Sequence changes in a minibinder against a MIP18 family-like protein

The target was a MIP18 family-like domain-containing protein from unclassified Candidatus Omnitrophota.

Target sequence: MALTEQQVMDALKPIEDPELHLGIVDLGLIYGADINPQPEGDDVKLTMTFTSPFCPYGPQLKASVQRTIAAIPGVKNAVVNIVFTPPWDPHTMASEDCKLALGLGWDEDTPEGGTEIERER

Starting binder sequence: SEYFKAILRLIYEYYKREYEAAREYHERQRENADPEERELYDDWIELMRKYFEEFKAMIEALLNN

The predicted pose of the binder on its target:
């Protein structure tokens, strides 16, 4: 009956980061979804981040995410909230397949995860 | 130390150049966009500006210690 967060995540799975060509869900860029049922349909507020705030494709990716959520049956309104806190950390946030694609699949091979000025891209 | 401050200034200049290039790129995209799309670019430009101002404030705080 009611829209679930898993249904939102499933809808977003095909969307890729245009620079990494990896799925935004698998990369761990989706921080959460707040779903508020209304009589006319659901209001969805998605909270997500980007790998870099200076990405030239940022506006287009945000718009694509918003359109995708708005197209889910039963959604009345969709808002995408971009945050950079907490900072994206692929070691804890990305799927194992994404970590391998990024070269992060070995525990002992990532001694410098998380510095004061992180590599952002 | 003065050594670390010199490194901080180099890091700042690098990110400043990256920010300025990204801002100019998105400003051009905004100018070419349909009127209904301009808010999307304006929102993104403001997001980048906030991020850079926070970074700048952090660097300035470190340079004053």
């Amino acid at each position: 009956m009611a829209l679930t967060e898993q249904q939102v995540m499933d809808a977003l799975k095909p969307i890729e980061d245009p620079e990494l060509h990896l799925g935004i869900v698998d990369l761990g860029l989706i921080y959460g979804a707040d779903i508020n049922p209304q009589p006319e349909g659901d209001d969805v507020k998605l909270t997500m981040t980007f790998t870099s705030p200076f990405c030239p494709y940022g506006p287009q990716l945000k718009a694509s995410v918003q359109r995708t959520i708005a197209a889910i049956p039963g959604v009345k309104n969709a808002v995408v909230n971009i945050v950079f806190t907490p900072p994206w950390d692929p070691h804890t946030m990305a799927s194992e397949d994404c970590k391998l694609a990024l070269g992060l699949g070995w525990d002992e091979d990532t001694p410098e995860g998380g510095t004061e000025i992180e590599r952002e891209r | 130390s003065e050594y670390f401050k010199a490194i901080l200034r180099l890091i700042y200049e690098y990110y400043k150049r990256e920010y300025e290039a990204a801002r100019e790129y998105h400003e051009r995209q905004r100018e070419n966009a349909d009127p209904e799309e301009r808010e999307l670019y304006d929102d993104w430009i403001e997001l980048m500006r906030k991020y850079f101002e926070e970074f700048k404030a952090m660097i300035e705080a470190l340079l004053n210690n």

All structures and effects on binding described here were computed, and should be read as plausible predictions rather than measurements.

The first variant was M48I, on binder helix 2, where the methionine lay against target P53 and F54. The prediction was that binding went up. The isoleucine only grazed those two residues, so the contacts did not explain the gain. This variant became the parent sequence, the best so far and the basis for further changes.

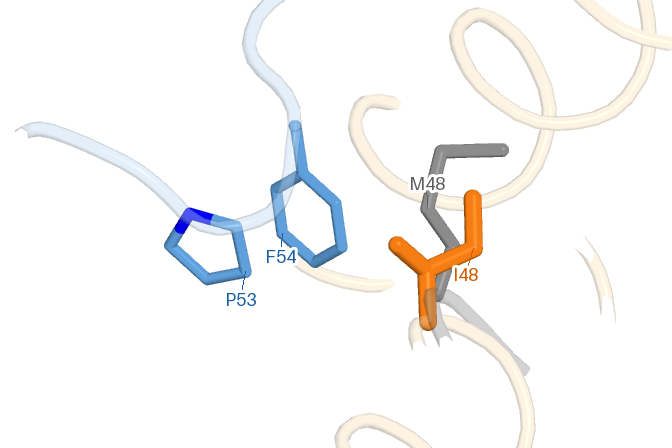
M48I beside target P53 and F54, with the old side chain in gray, the new one in orange and target residues in blue. Here and below, any dashes link polar atoms that lie close in one sampled model; the discussion ignores those that don't recur across predictions.

W44F changed a helix 2 tryptophan that covered target F50, G58, P59 and I82. Per the model, it probably impaired recognition of the target. The variant could not be placed reliably, so any loss of packing from the smaller ring remained a guess. The parent sequence stood.

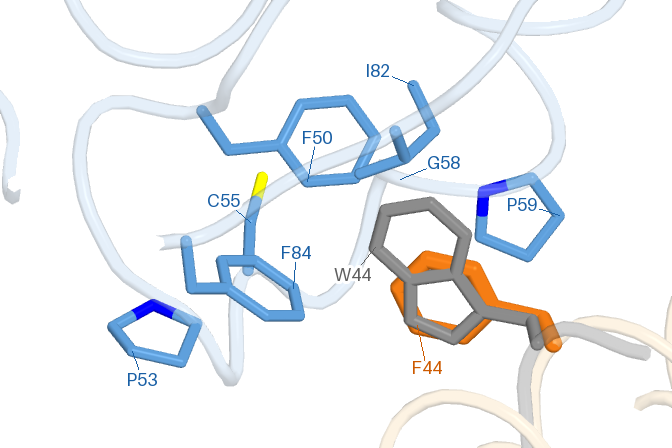
W44F with target F50, G58, P59 and I82.

Y14R/Y15E/W44F combined the same ring change with two on helix 1, where Y14 had no stable target contact and Y15 grazed target F54. After these changes, the binder showed a predicted gain in affinity over the parent sequence. Binder F44 rested on target F50, G58 and P59, binder E15 and I48 packed against target F54, and binder H26 gained a hydrogen bond to the backbone of target C55. Since W44F alone had done worse, one or both helix 1 changes presumably helped, perhaps by improving the fit around F54. All three were carried forward.

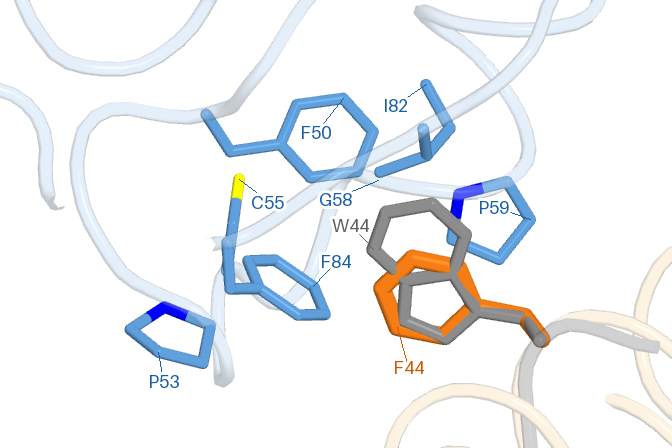
W44F, as part of Y14R/Y15E/W44F, with target F50, G58, P59 and I82.

E15H/Y25K replaced the binder glutamate on target F54 and the helix 1 tyrosine on target P56. This variant was predicted to be a weaker binder than the parent sequence. Both new residues kept those partners, and binder Q29 gained a hydrogen bond to the P56 backbone, but binder I48 lost its packing against F54. Poorer nonpolar packing may have outweighed the new bond. Neither change was kept.

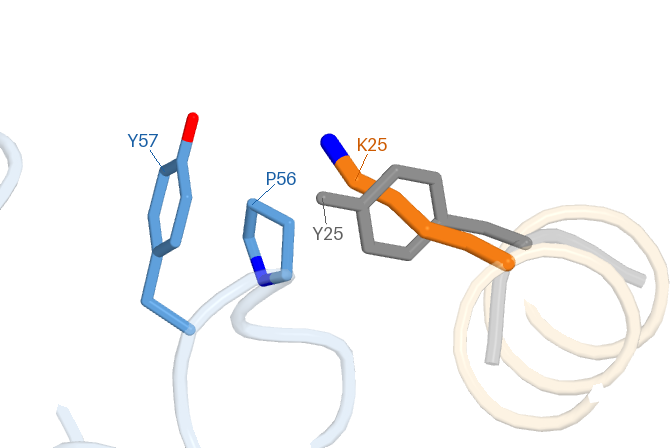
Y25K with target P56 and Y57.

K16R altered a helix 1 lysine that had no lasting contact with the target. The computed call was that binding stayed about flat. The arginine made no lasting contact either and preserved the charge, which probably explained the result. The parent sequence kept K16.

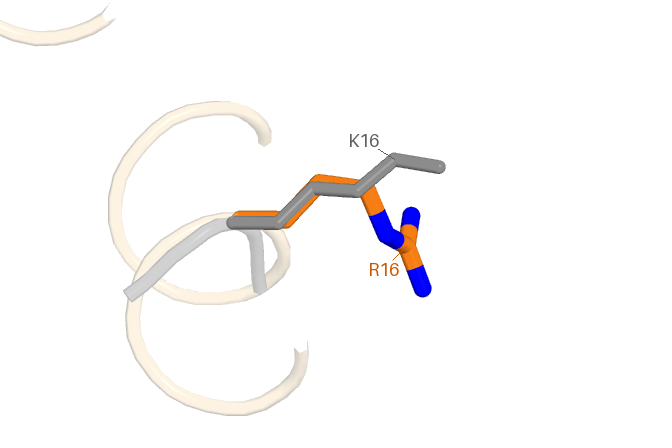
K16R, with no target residue near enough to draw.

F44M exchanged the binder ring lying on target F50, G58 and P59 for a flexible side chain. In the model, recognition of the target was left essentially intact. Methionine reached the same residues, although binder H26 lost its hydrogen bond to target C55. A long, unbranched hydrophobic chain could apparently stand in for the ring. F44 was retained.

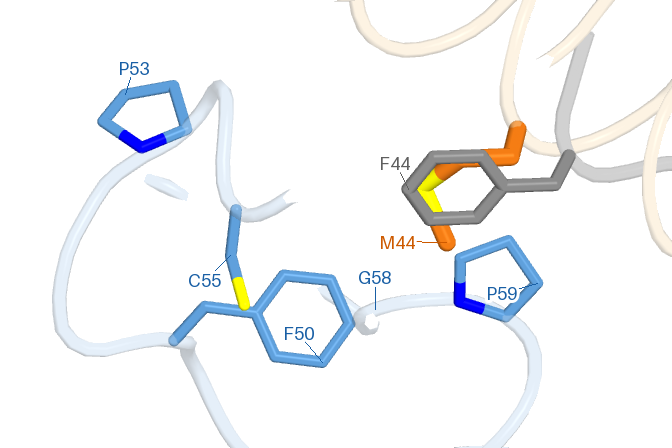
F44M with target F50, G58 and P59.

L40F enlarged a helix 2 leucine that sat against target P59 and A63. After this change, the binder showed a large loss in predicted affinity relative to the parent sequence. The phenylalanine held no stable target contact, suggesting that the rigid ring did not fit where leucine had. The change was dropped.

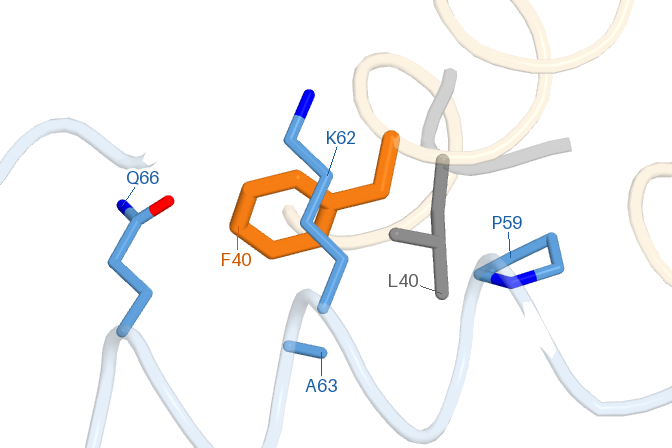
L40F with target P59, K62, A63 and Q66.

Y3E/F4Y/F44L changed two helix 1 residues without stable target contacts, along with the binder ring on target F50, G58 and P59. The variant was predicted to be a far weaker binder than the parent sequence. No dependable bound arrangement emerged. Leucine may have filled the ring's space poorly, or the other changes may have disturbed the binder's fold. None was kept.

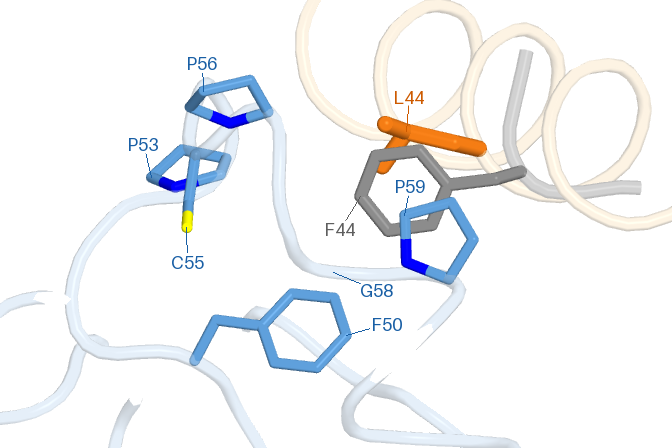
F44L with target F50, G58 and P59.

H26F/E39A replaced a helix 1 histidine that touched target P56 and P59 and hydrogen-bonded to the C55 backbone, plus a helix 2 glutamate with no stable target contact. The model's call was that binding went up. Binder F26 gave up the hydrogen bond but stayed on both prolines, while A39 remained off the interface. Binder F44 now reached target K62, and binder L40 lost target A63. Aromatic rings pack well against proline, so a less polar ring may have suited this patch, though the helix-favoring alanine could also have contributed. Both changes entered the parent sequence.

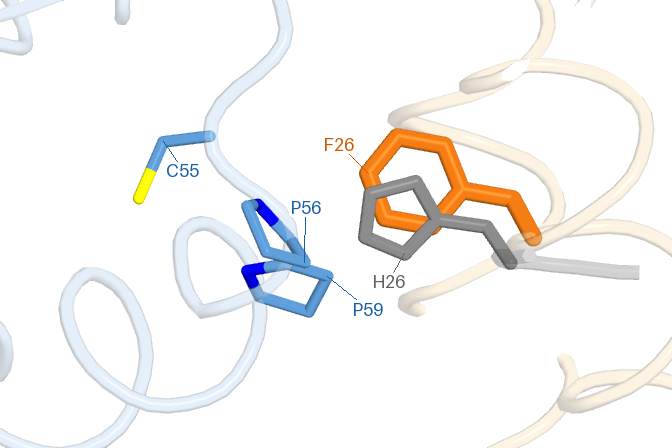
H26F with target C55, P56 and P59.

Y25F/F44P/Y51L altered three binder aromatics: Y25 on target P56, F44 on target F50, G58, P59 and K62, and Y51 on target P53, F54 and F84. Per the model, recognition was probably severely impaired. The complex was too uncertain for contacts to be read. A proline within helix 2 was a likely culprit, since it breaks backbone hydrogen bonding, but losing the Y51 ring could also have mattered. The variant was discarded.

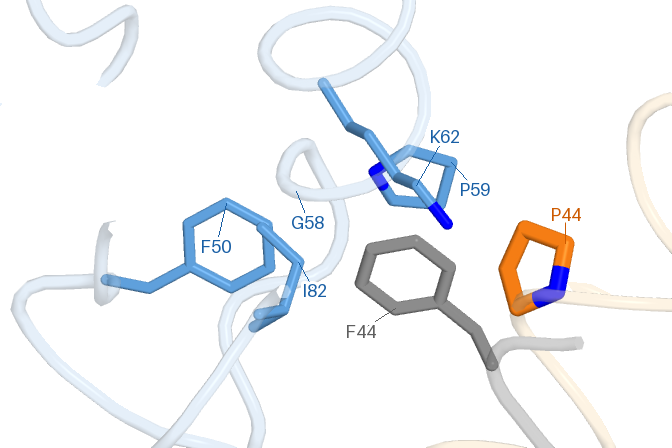
F44P with target F50, G58, P59, K62 and I82.

F26I put a beta-branched side chain in place of the binder ring on target P56 and P59. Afterward, computed affinity fell below that of the parent sequence. Isoleucine still touched both prolines, and binder Y25 and F52 picked up target Y57 and F54, respectively. However, binder Y41 lost its hydrogen bond to target Q60, and binder F44 lost target K62. The smaller residue may have shifted how the binder sat. F26 stayed.

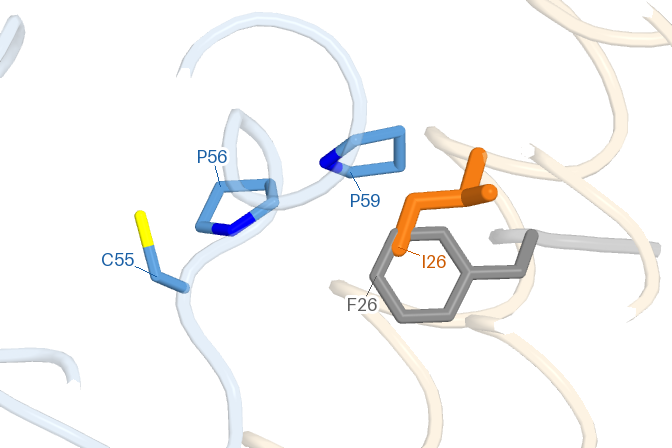
F26I with target C55, P56 and P59.

E18Y/F44L changed a helix 1 glutamate lying against target F54 and the binder ring on target F50, G58, P59 and K62. As a variant of the parent sequence, it was expected to bind far more weakly. It had no trustworthy placement on the target. Both variants containing F44L had thus fared badly, which cast suspicion on leucine without isolating it. The pair was not adopted.

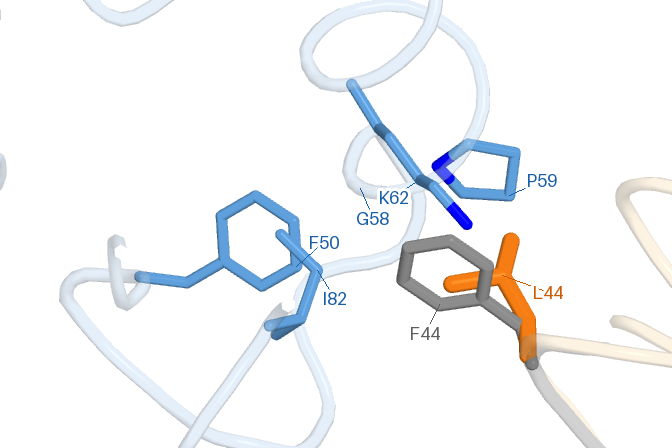
F44L laid onto the parent's pose, with target F50, G58, P59, K62 and I82.

Y41F/D43P changed two helix 2 residues: Y41 touched target P59 and hydrogen-bonded to target Q60, while D43 grazed target K62. The prediction was that binding went down. Binder F41 still met P59 but lacked the hydroxyl for the bond, and neither P43 nor F44 of the binder held on to K62. The missing bond, strain from proline in the helix, or both could have been responsible. The parent sequence was unchanged.

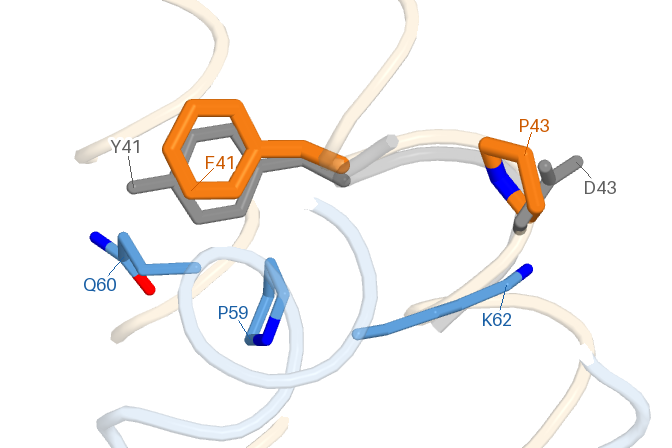
Y41F/D43P with target P59, Q60 and K62.

A22S/F44V replaced a helix 1 alanine against target F54 and the binder ring spanning target F50, G58, P59 and K62. According to the model, the pair probably weakened recognition greatly. Serine kept the F54 contact, but valine reached only P59. Valine seemed too short for this surface, although a polar hydroxyl beside F54 may have added to the cost. Both changes were dropped.

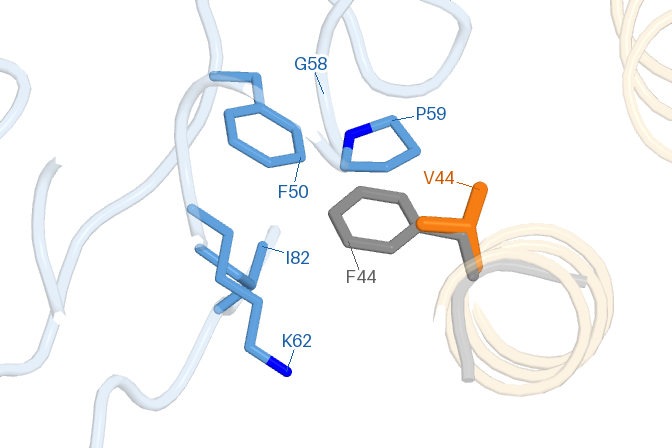
F44V with target F50, G58, P59, K62 and I82.

E31A removed a helix 1 charge that had no persistent target contact. After this change, predicted affinity was about level with the parent sequence. The alanine also stayed off the interface, so the position probably mattered little to recognition. E31 was retained.

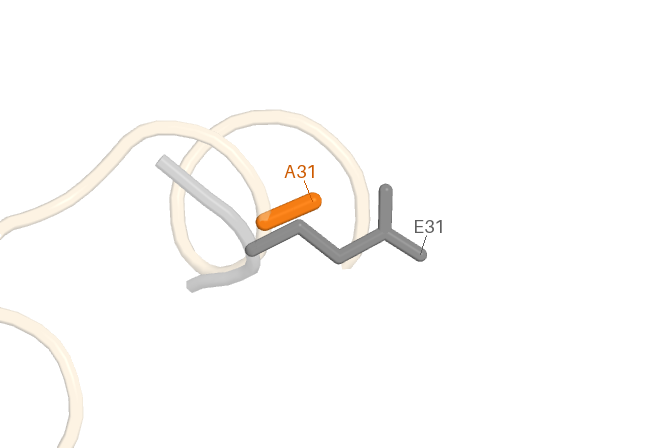
E31A, with no target residue near enough to draw.

Y25D/D43Q/F44I changed the binder's tyrosine on target P56, its aspartate grazing K62, and its ring on F50, G58, P59 and K62. This variant was modelled as a much weaker binder than the parent sequence. Binder Q43 hydrogen-bonded to target K62 and binder I48 reached target F84, but the new aspartate hardly met P56 and the new isoleucine kept only F50 and P59. The added contacts apparently could not make up for losing two aromatic rings. Nothing was carried forward.

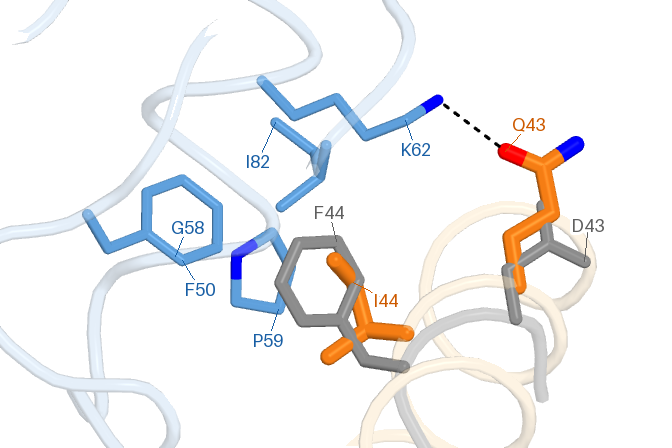
F44I and D43Q with target F50, G58, P59, K62 and I82.

D34G changed a binder loop residue with no stable target contact. The computed call was roughly flat binding. Glycine likewise formed no stable contact, and the loop presumably tolerated its flexibility. The parent sequence kept D34.

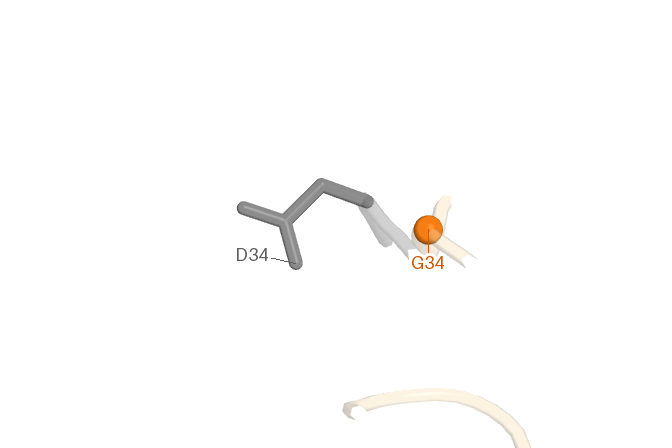
D34G, with no target residue near enough to draw.

F26L substituted leucine for the binder ring on target P56 and P59. Per the model, it probably impaired recognition sharply. Leucine held only P59, and binder F44 lost target K62. Together with F26I, this suggested that a flat ring served the two prolines better than a branched aliphatic chain. The change was not kept.

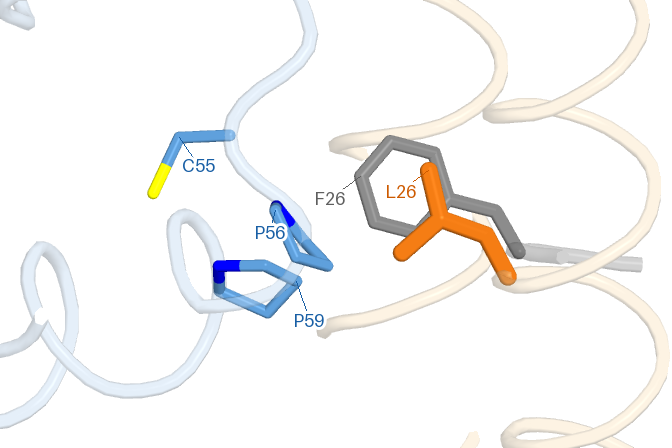
F26L with target C55, P56 and P59.

D43E lengthened the helix 2 aspartate that only brushed target K62. After this change, the binder showed a predicted gain in affinity over the parent sequence. The glutamate lay against K62 and formed a salt bridge with it, probably because the extra methylene brought the negative charge within reach of the lysine. The change was kept.

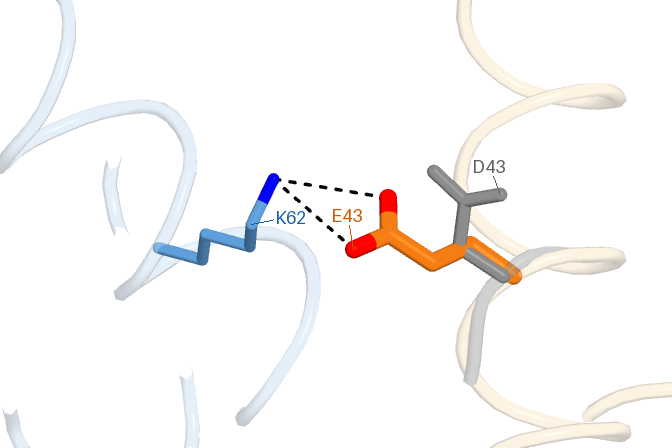
D43E with target K62.

The best design overall was Y14R/Y15E/H26F/E39A/D43E/W44F/M48I. It was predicted to bind far better than the starting design, and its interface was modelled with confidence.

Final binder sequence: SEYFKAILRLIYEREKREYEAAREYFERQRENADPEERALYDEFIELIRKYFEEFKAMIEALLNN

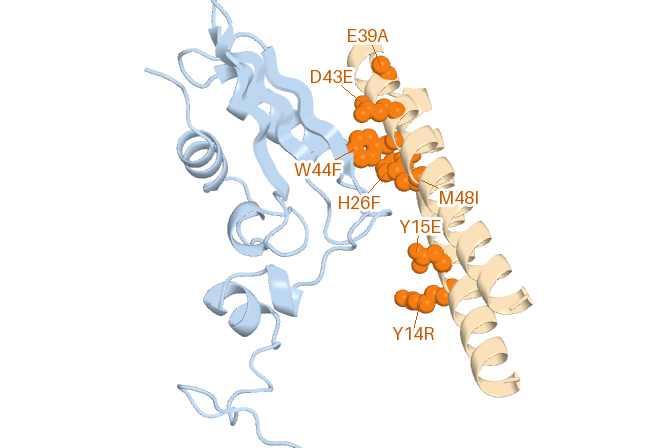
The final complex, with the target in pale blue, the binder in pale orange and side chains that differ from the start as orange spheres.

Against this target, the predictions favored close nonpolar packing over the loop from F50 to P56 and the start of the following helix. Target F54 was surrounded by binder E15, E18, Y19, A22, I48 and Y51, with isoleucine preferred to methionine at 48. Binder Y51 also covered target P53 and F84, and binder L47 met target I82. Target P56 and P59 were best served by an aromatic ring at binder position 26, alongside Y25, which was never changed alone. Position 44 suited phenylalanine or methionine, though phenylalanine replaced tryptophan successfully only together with Y14R/Y15E. The favored polar contacts came from a glutamate at binder position 43, long enough to pair with target K62, and possibly from the hydroxyl of binder Y41 bonding to target Q60.

The predictions disfavored phenylalanine in place of leucine at binder position 40 and branched aliphatic residues at 26. They also went against leucine, isoleucine or valine at 44 and proline within helix 2, although these appeared only in combined changes. Single changes away from the interface, at binder positions 16, 31 and 34, offered no clear predicted benefit.